Target, a protostome peptidylprolyl isomerase (possibly a single domain): MGVTIEELSPGDGRTFPKKGQLVVVHYTGTLDNGDVFDSSRDRGVPFKFHLGKGEVIKGWEEGIAKMSVGQRARLTCSPDYAYGNRGHPGVIPPKATLRFDVELLRLE

Starting binder, a 125-residue nanobody: EVQLQASGGGFVQPGGSLRLSCAASGYTIRSYAIGWFRQAPGKEREFVSAINTGREVTTYYADSVKGRFTISRDNSKNTVYLQMNSLRAEDTATYYCAPLILVYRDGYLGAYDYWGQGTQVTVSS

This is the structural model for those sequences.
């Protein structure tokens, strides 16, 4: 299954994240039932991570690497590419597919 | 710098109660899902409880604390609380609060910047 990408708005089509770069995004994460479990947009502060360093779930590592700067996309991450059979205690159920509305704001 | 500070710990007998507070400086706590975690010496940090941000407030608990602990949020005081009842020796740990960022592989890795000092809870006869 892995990660699938549905474009919501185009990016520049030429500037893609590279391993080690600091990636800056806004995102909203939802469960299958539509419940929001996390959102940087609700926080009002973009989220930053280093691509390819194992900091984020696998669906993000692979999915966001395929986005260009400015692109907004929906990532659908199978459980294997998210939190798997265990989930994340208290919040993400076991075997959950996670969907993320991600906007790639910039690379630093 | 943004910091979360847990307080309210102490020494208590088994069966007793404590109320922990998680106060934030530098940001509005309403905008974050907040988790309580605990760590005993020589053990890995474990999840205790969480409260989300949504229109409908949803609370989460580790199985080991369900029915004994209650998490709540008072946005007017910019504080999250953990009411701990029916305390047991195995609840002895340093308790931390942190924002949950559920894109990290561990689900709380980025929260290290917000961990603060924690507050010690000791349950013994």
């Amino acid at each position: 299954m892995g990660v699938t990408i549905e474009e919501l708005s185009p990016g520049d089509g030429r500037t893609f994240p590279k391993k080690g770069q600091l990636v800056v995004v806004h995102y909203t994460g939802t469960l299958d039932n539509g419940d929001v479990f996390d959102s940087s947009r609700d926080r009002g502060v973009p989220f930053k991570f280093h691509l390819g360093k194992g900091e984020v779930i696998k669906g993000w590592e692979e999915g966001i690497a395929k986005m260009s700067v400015g692109q907004r996309a929906r990532l659908t991450c199978s459980p294997d590419y998210a939190y798997g059979n265990r989930g994340h205690p208290g919040v993400i159920p076991p075997k959950a597919t996670l969907r993320f509305d991600v906007e790639l704001l910039r690379l630093e | 710098e943004v910091q979360l500070q847990a307080s309210g710990g102490g020494f208590v007998q088994p069966g007793g109660s404590l109320r922990l507070s998680c106060a934030a400086s530098g940001y509005t706590i309403r905008s974050y899902a907040i988790g309580w975690f605990r760590q005993a010496p020589g053990k890995e940090r474990e999840f205790v409880s969480a409260i989300n941000t949504g229109r409908e407030v949803t609370t989460y608990y580790a199985d080991s604390v369900k029915g004994r602990f209650t998490i709540s949020r008072d946005n007017s005081k910019n504080t999250v609380y953990l009411q701990m009842n029916s305390l047991r020796a195995e609840d002895t740990a340093t308790y931390y609060c942190a924002p949950l960022i559920l894109v990290y592989r561990d689900g709380y890795l980025g929260a290290y910047d917000y961990w603060g000092q924690g507050t010690q809870v000791t349950v013994s006869s």

The site was an aromatic pocket lined by the target's Tyr27, Phe47, Trp60 and Phe100, with Asp38, Arg43, Glu55, Tyr83 and the His88–Val91 loop around it. The nanobody reached in with CDR3. Both chains are numbered sequentially, without an antibody scheme. All structures and effects were computed, and none came from experiment.

## Trial 1

Following Ser31Asn, the complex showed essentially unchanged predicted binding. In CDR1, serine had grazed the target's Asp42 and Arg43, and asparagine grazed only Asp42. CDR3 gained backbone hydrogen bonds to the target's Tyr83 without evident benefit, and the starting design was retained.

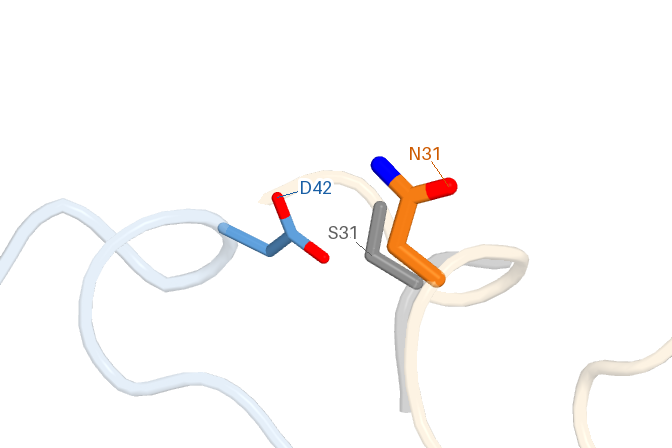
Ser31Asn near the target's Asp42, with the old binder laid onto the new pose (old side chain gray, new orange, target residues blue). Throughout, dashed lines are the polar contacts of just the one model drawn; only those that persist from model to model count as bonds in the text.

## Trial 2

The Ala50Phe/Tyr104Glu variant's predicted affinity was far lower than the starting design's. Ala50 had lain at the edge of the target's Val91, while Tyr104 had packed against its Phe47. The variant could not be placed reliably. Phenylalanine may have crowded CDR2, or glutamate may have been a poor substitute for aromatic packing.

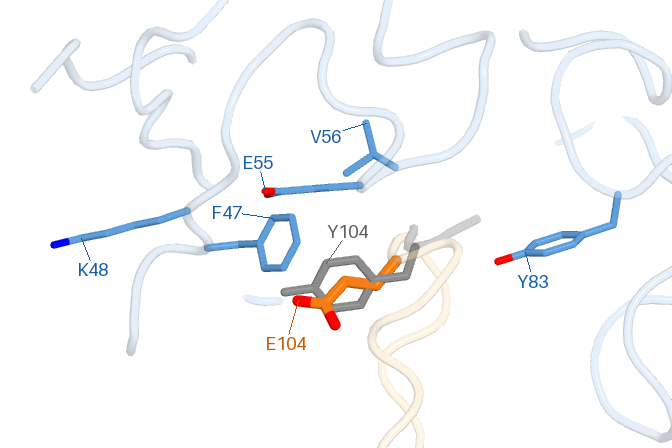
Tyr104Glu with the target's Phe47, Glu55 and Tyr83.

## Trial 3

Ser31Arg/Ile101Trp modified the binder, and its computed affinity fell. Ser31 had been peripheral, and Ile101 had rested on the target's Phe47. No dependable pose emerged, but arginine could have been repelled by the target's Arg43, and tryptophan may have been too bulky.

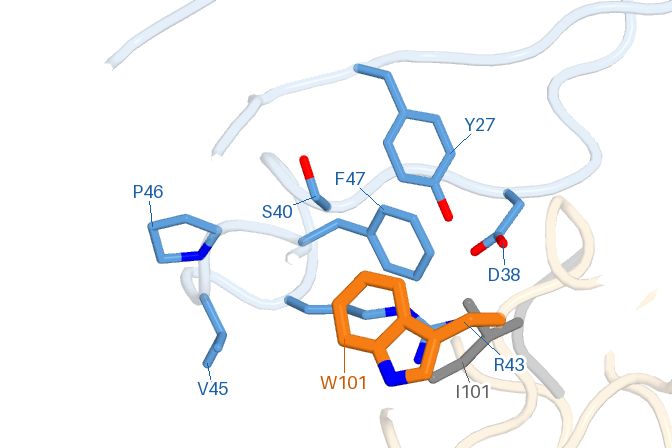
Ile101Trp with the target's Arg43, Val45 and Phe47.

## Trial 4

With Val103Trp/Arg105Tyr, the modelled binder appeared to bind much less tightly. Val103 had sat among the target's pocket aromatics, and Arg105 had paired backbone to backbone with its Glu55. The new pose was uncertain. Tryptophan plausibly overfilled a space suited to valine, although the mutations were not separated.

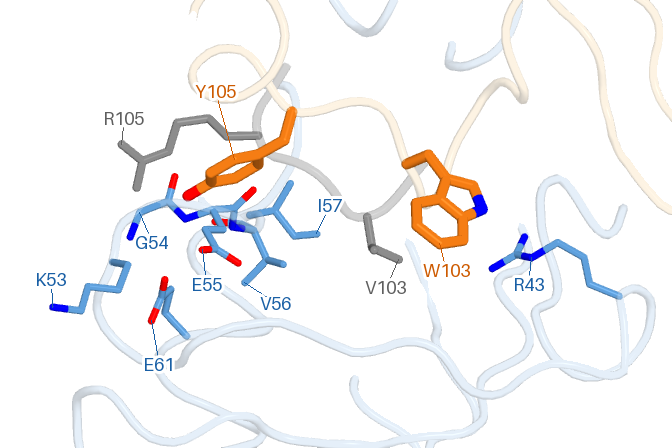
Val103Trp/Arg105Tyr laid onto the earlier pose, with the target's Glu55, Val56 and Ile57.

## Trial 5

Following Leu102Tyr/Val103Lys, predicted binding was severely impaired. Leu102 had packed against the target's Phe37, Asp38, His88 and Val91, next to Val103 in the pocket. The variant had no well-defined placement. Burying lysine's charge among aromatic rings would be costly, and tyrosine may not have fitted leucine's space.

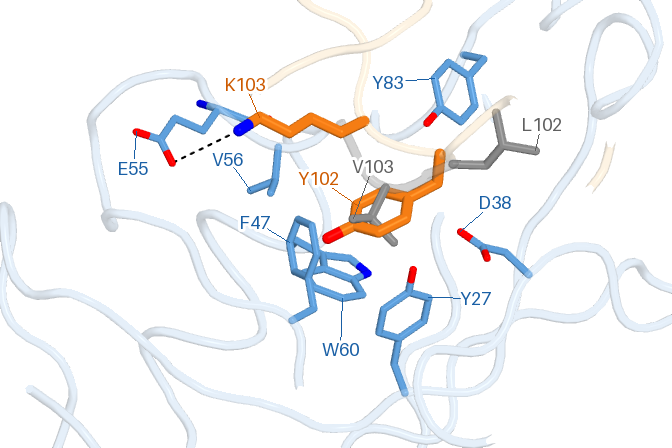
Leu102Tyr/Val103Lys with the target's Tyr27, Asp38, Phe47 and Trp60.

## Trial 6

For Leu102Pro/Tyr104Pro, expected affinity was far below that of the best design so far. The original residues had made backbone hydrogen bonds, Leu102 to the target's Asp38 and Tyr104 to its Tyr83. Proline restricts the backbone and lacks an amide hydrogen, so loop distortion may explain why no convincing pose was found.

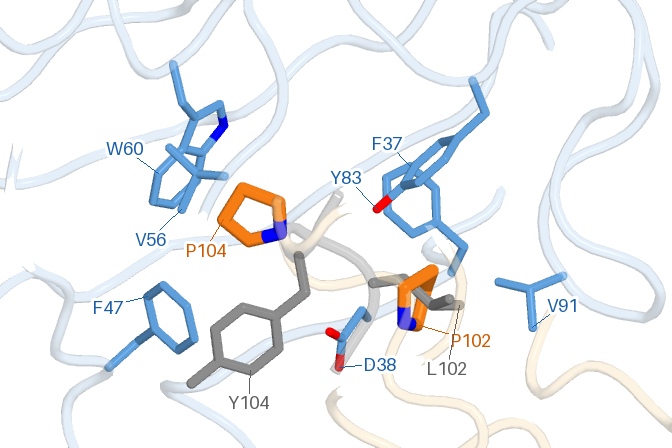
Leu102Pro/Tyr104Pro with the target's Phe37, Asp38, Phe47 and Tyr83.

## Trial 7

Tyr104Pro/Gly107Lys altered CDR3, and predicted affinity fell sharply. Gly107 had only brushed the target's Tyr83 and His88, and the variant's position was unresolved. Every replacement of Tyr104 so far had accompanied a large loss, suggesting that its ring against the target's Phe47 mattered, though each had a partner mutation.

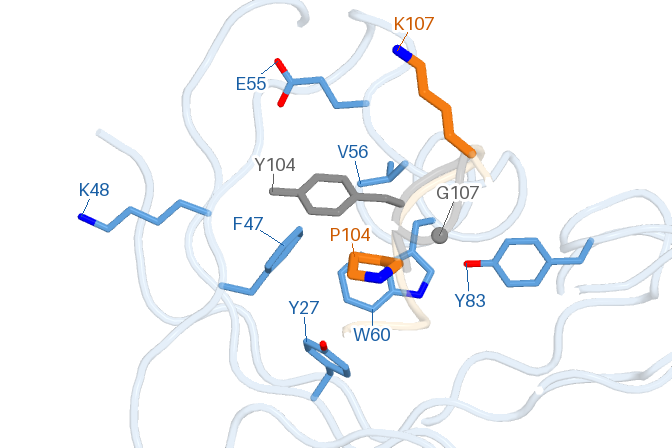
Tyr104Pro/Gly107Lys with the target's Phe47, Glu55 and Tyr83.

## Trial 8

With Ile101Leu/Arg105His, the binder was predicted to bind less tightly. Leucine changed the branching of the side chain on the target's Phe47, and histidine shortened the residue beside its Glu55. Without a trustworthy pose, the cause remained open. The starting design was still the best so far.

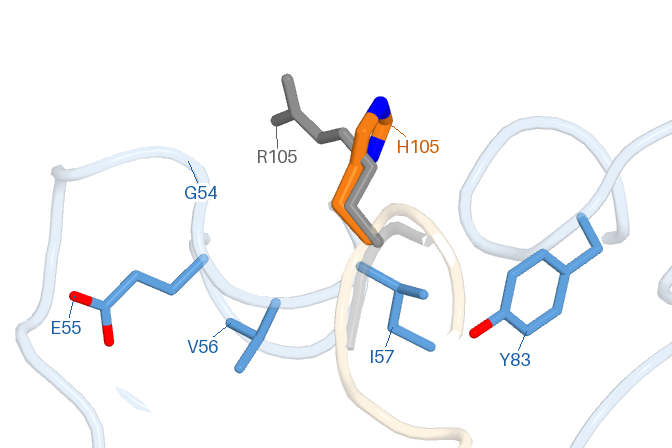
Arg105His with the target's Gly54, Glu55 and Val56.

## Trial 9

Following Tyr32Asn/Arg105Tyr, the complex showed improved predicted binding. Asn32 kept tyrosine's packing on the target's Arg43 and added a hydrogen bond to its Asp38. Tyr105 preserved the backbone pairing with the target's Glu55 and also packed against it. Either gain could have helped, and both mutations were carried forward. Tolerance of Tyr105 here pointed to Val103Trp as the likelier problem in trial 4.

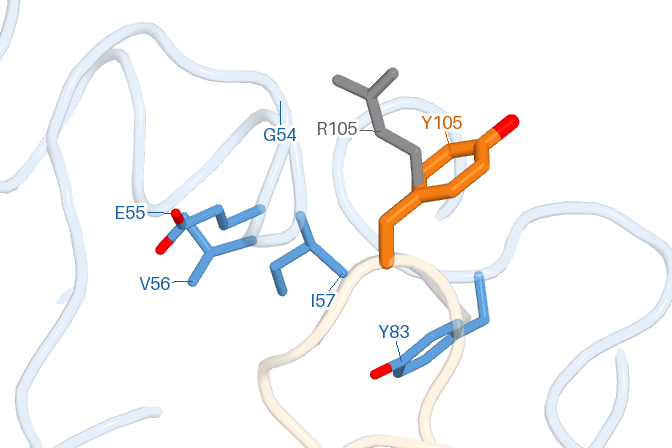
Arg105Tyr with the target's Glu55, Val56 and Ile57.

## Trial 10

The Tyr27Thr/Thr59Lys variant's computed affinity was about the same as that of the best design so far. Binder position 27 only skimmed the target's Asp42 with either side chain, and position 59 made no lasting contact, which probably explained the indifference. Neither mutation was kept.

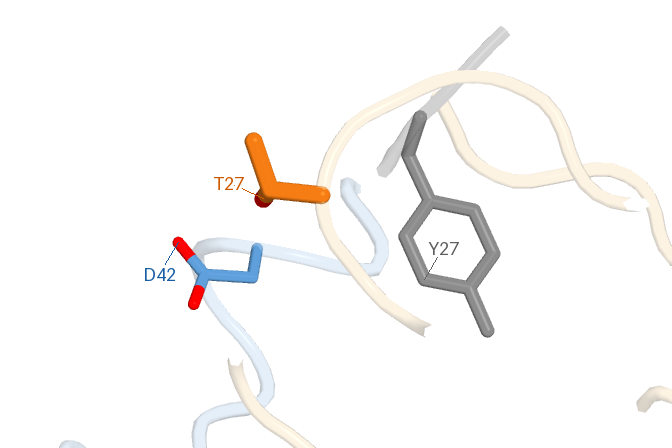
Tyr27Thr near the target's Asp42, with the old binder laid onto the new pose.

## Trial 11

Ser31Asn/Tyr114Phe modified the binder, and its predicted affinity rose. Asn31 hydrogen-bonded to the target's Asp42, as Ser31 had come to do. Phe114 lost tyrosine's hydrogen bond to the target's Arg43 but packed on both Arg43 and Val45, a contact suited to a nonpolar ring. The binder's Asn52 also engaged the target's Gly90 and Val91. Ser31Asn alone had been neutral, hinting that Phe114 contributed more, but that was on an earlier background. Both were kept.

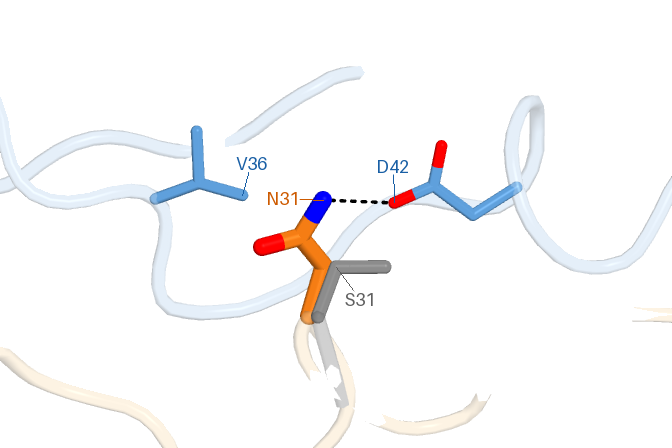
Ser31Asn with the target's Val36 and Asp42.

## Trial 12

With Thr53Ser, the binder was expected to bind more tightly, and the mutation was adopted. Both hydroxyls hydrogen-bonded to the backbone of the target's Val36. Removing the methyl group may have let the loops settle differently: the binder's Asn31 gained backbone pairing with the target's Asp38 and packing on its Asp42, while Asn52 lost its new contacts.

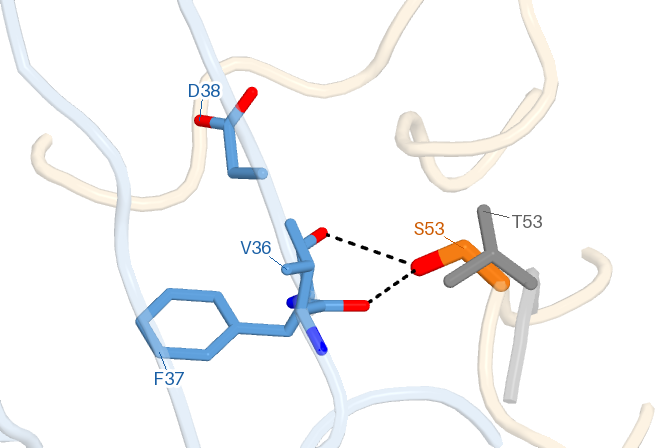
Thr53Ser with the target's Val36, Phe37 and Asp38.

## Trial 13

Following Val103Trp/Tyr108Trp, modelled binding was greatly impaired, and the variant found no reliable pose. Tyr108 had packed on the target's His88 and hydrogen-bonded to the backbone of its Pro89, an arrangement tryptophan might not reproduce. Overfilling of the pocket at position 103 was again a plausible cause.

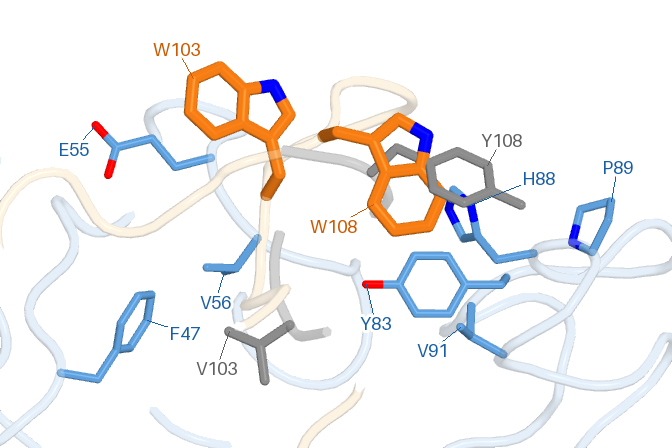
Val103Trp/Tyr108Trp laid onto the earlier pose, with the target's Phe47, Tyr83, His88 and Pro89.

## Trial 14

The Asn31Lys/Ile101Thr variant's predicted affinity was far lower than that of the best design so far. Lys31 still packed on the target's Asp42 but lost asparagine's hydrogen bonds to Asp38 and Asp42 and its contact with Val36. Thr101 still met the target's Phe47, with a smaller, more polar surface. The binder's Thr58 also lost its hydrogen bond to the target's Gly90. Any of these could have contributed.

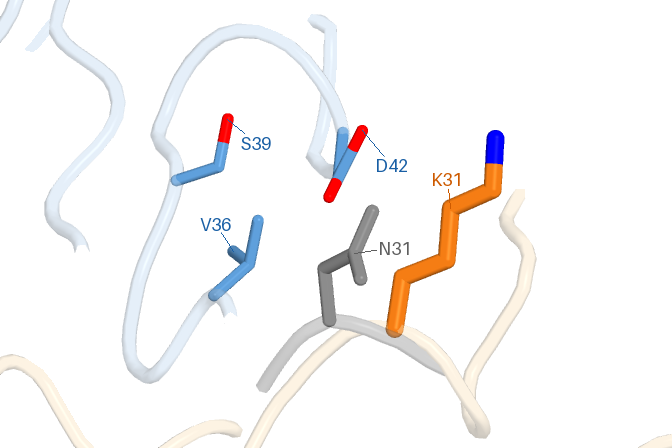
Asn31Lys with the target's Val36, Ser39 and Asp42.

## Trial 15

Ala33Tyr/Thr58Ala changed CDR1 and CDR2, and computed affinity dropped steeply. Tyr33 added packing on the target's Phe37 to alanine's contact with Val91, but Ala58 lost threonine's packing and hydrogen bond at Gly90. Hydrogen bonds from the binder's Asn31 and Asn32 to the target's Asp38, and from its Arg55 to the target's Asn33, also disappeared. The larger ring may have displaced these loops.

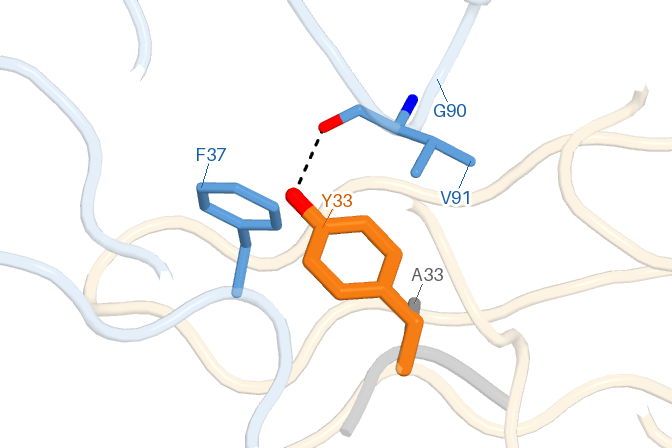
Ala33Tyr with the target's Phe37, Gly90 and Val91.

## Trial 16

With Asn32Ser/Gly107Gln, the binder was predicted to bind more tightly, and both mutations were kept. Ser32 gave up asparagine's hydrogen bonds to the target's Asp38 and Ser39 and only grazed Phe37. Gln107 retained glycine's backbone hydrogen bond to the target's His88, while the binder's Asn31 lost its hold on Asp38 and Asp42. These contacts did not explain the gain.

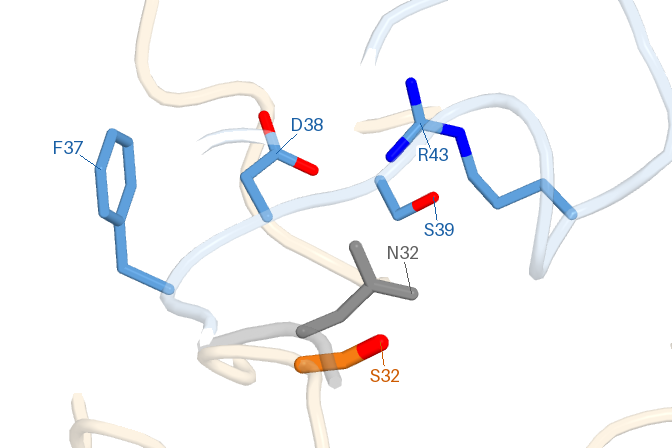
Asn32Ser with the target's Phe37, Asp38, Ser39 and Arg43.

## Final design and target preferences

The best design overall carried Ser31Asn/Tyr32Ser/Thr53Ser/Arg105Tyr/Gly107Gln/Tyr114Phe. Its interface was confidently modelled, and its predicted binding was far better than at the start.

Final sequence: EVQLQASGGGFVQPGGSLRLSCAASGYTIRNSAIGWFRQAPGKEREFVSAINSGREVTTYYADSVKGRFTISRDNSKNTVYLQMNSLRAEDTATYYCAPLILVYYDQYLGAYDFWGQGTQVTVSS

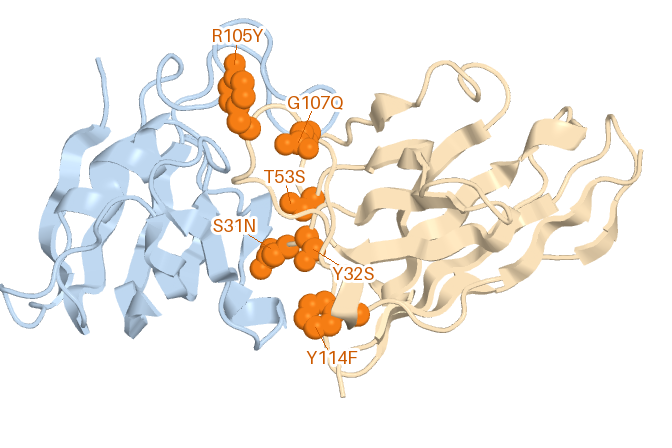
The final complex, with the target pale blue, the binder pale orange and side chains differing from the start as orange spheres.

The predictions favored an intact CDR3 core: compact, nonpolar Val103 in the aromatic pocket, Leu102 against the target's Phe37 and Val91, and Ile101 and aromatic Tyr104 on its Phe47. Backbone hydrogen bonds to the target's Asp38, Glu55, Ile57, Tyr83 and His88 held this loop, with the binder's Tyr108 alongside His88 and Pro89.

Predicted gains came around that core. Favored designs had rings at binder positions 105 and 114, small polar residues at 31 and 32, and glutamine at 107. They kept Ala33 small and had Ser53 and Thr58 hydrogen-bonding to the target's backbone. Only Thr53Ser improved the prediction as a single mutation.

The predictions disfavored variants with tryptophan, proline or added charge at binder positions 101–104, long basic side chains at 31, or tyrosine at 33 together with alanine at 58. All of those losses came from paired mutations, so the blame on any one residue remained an inference.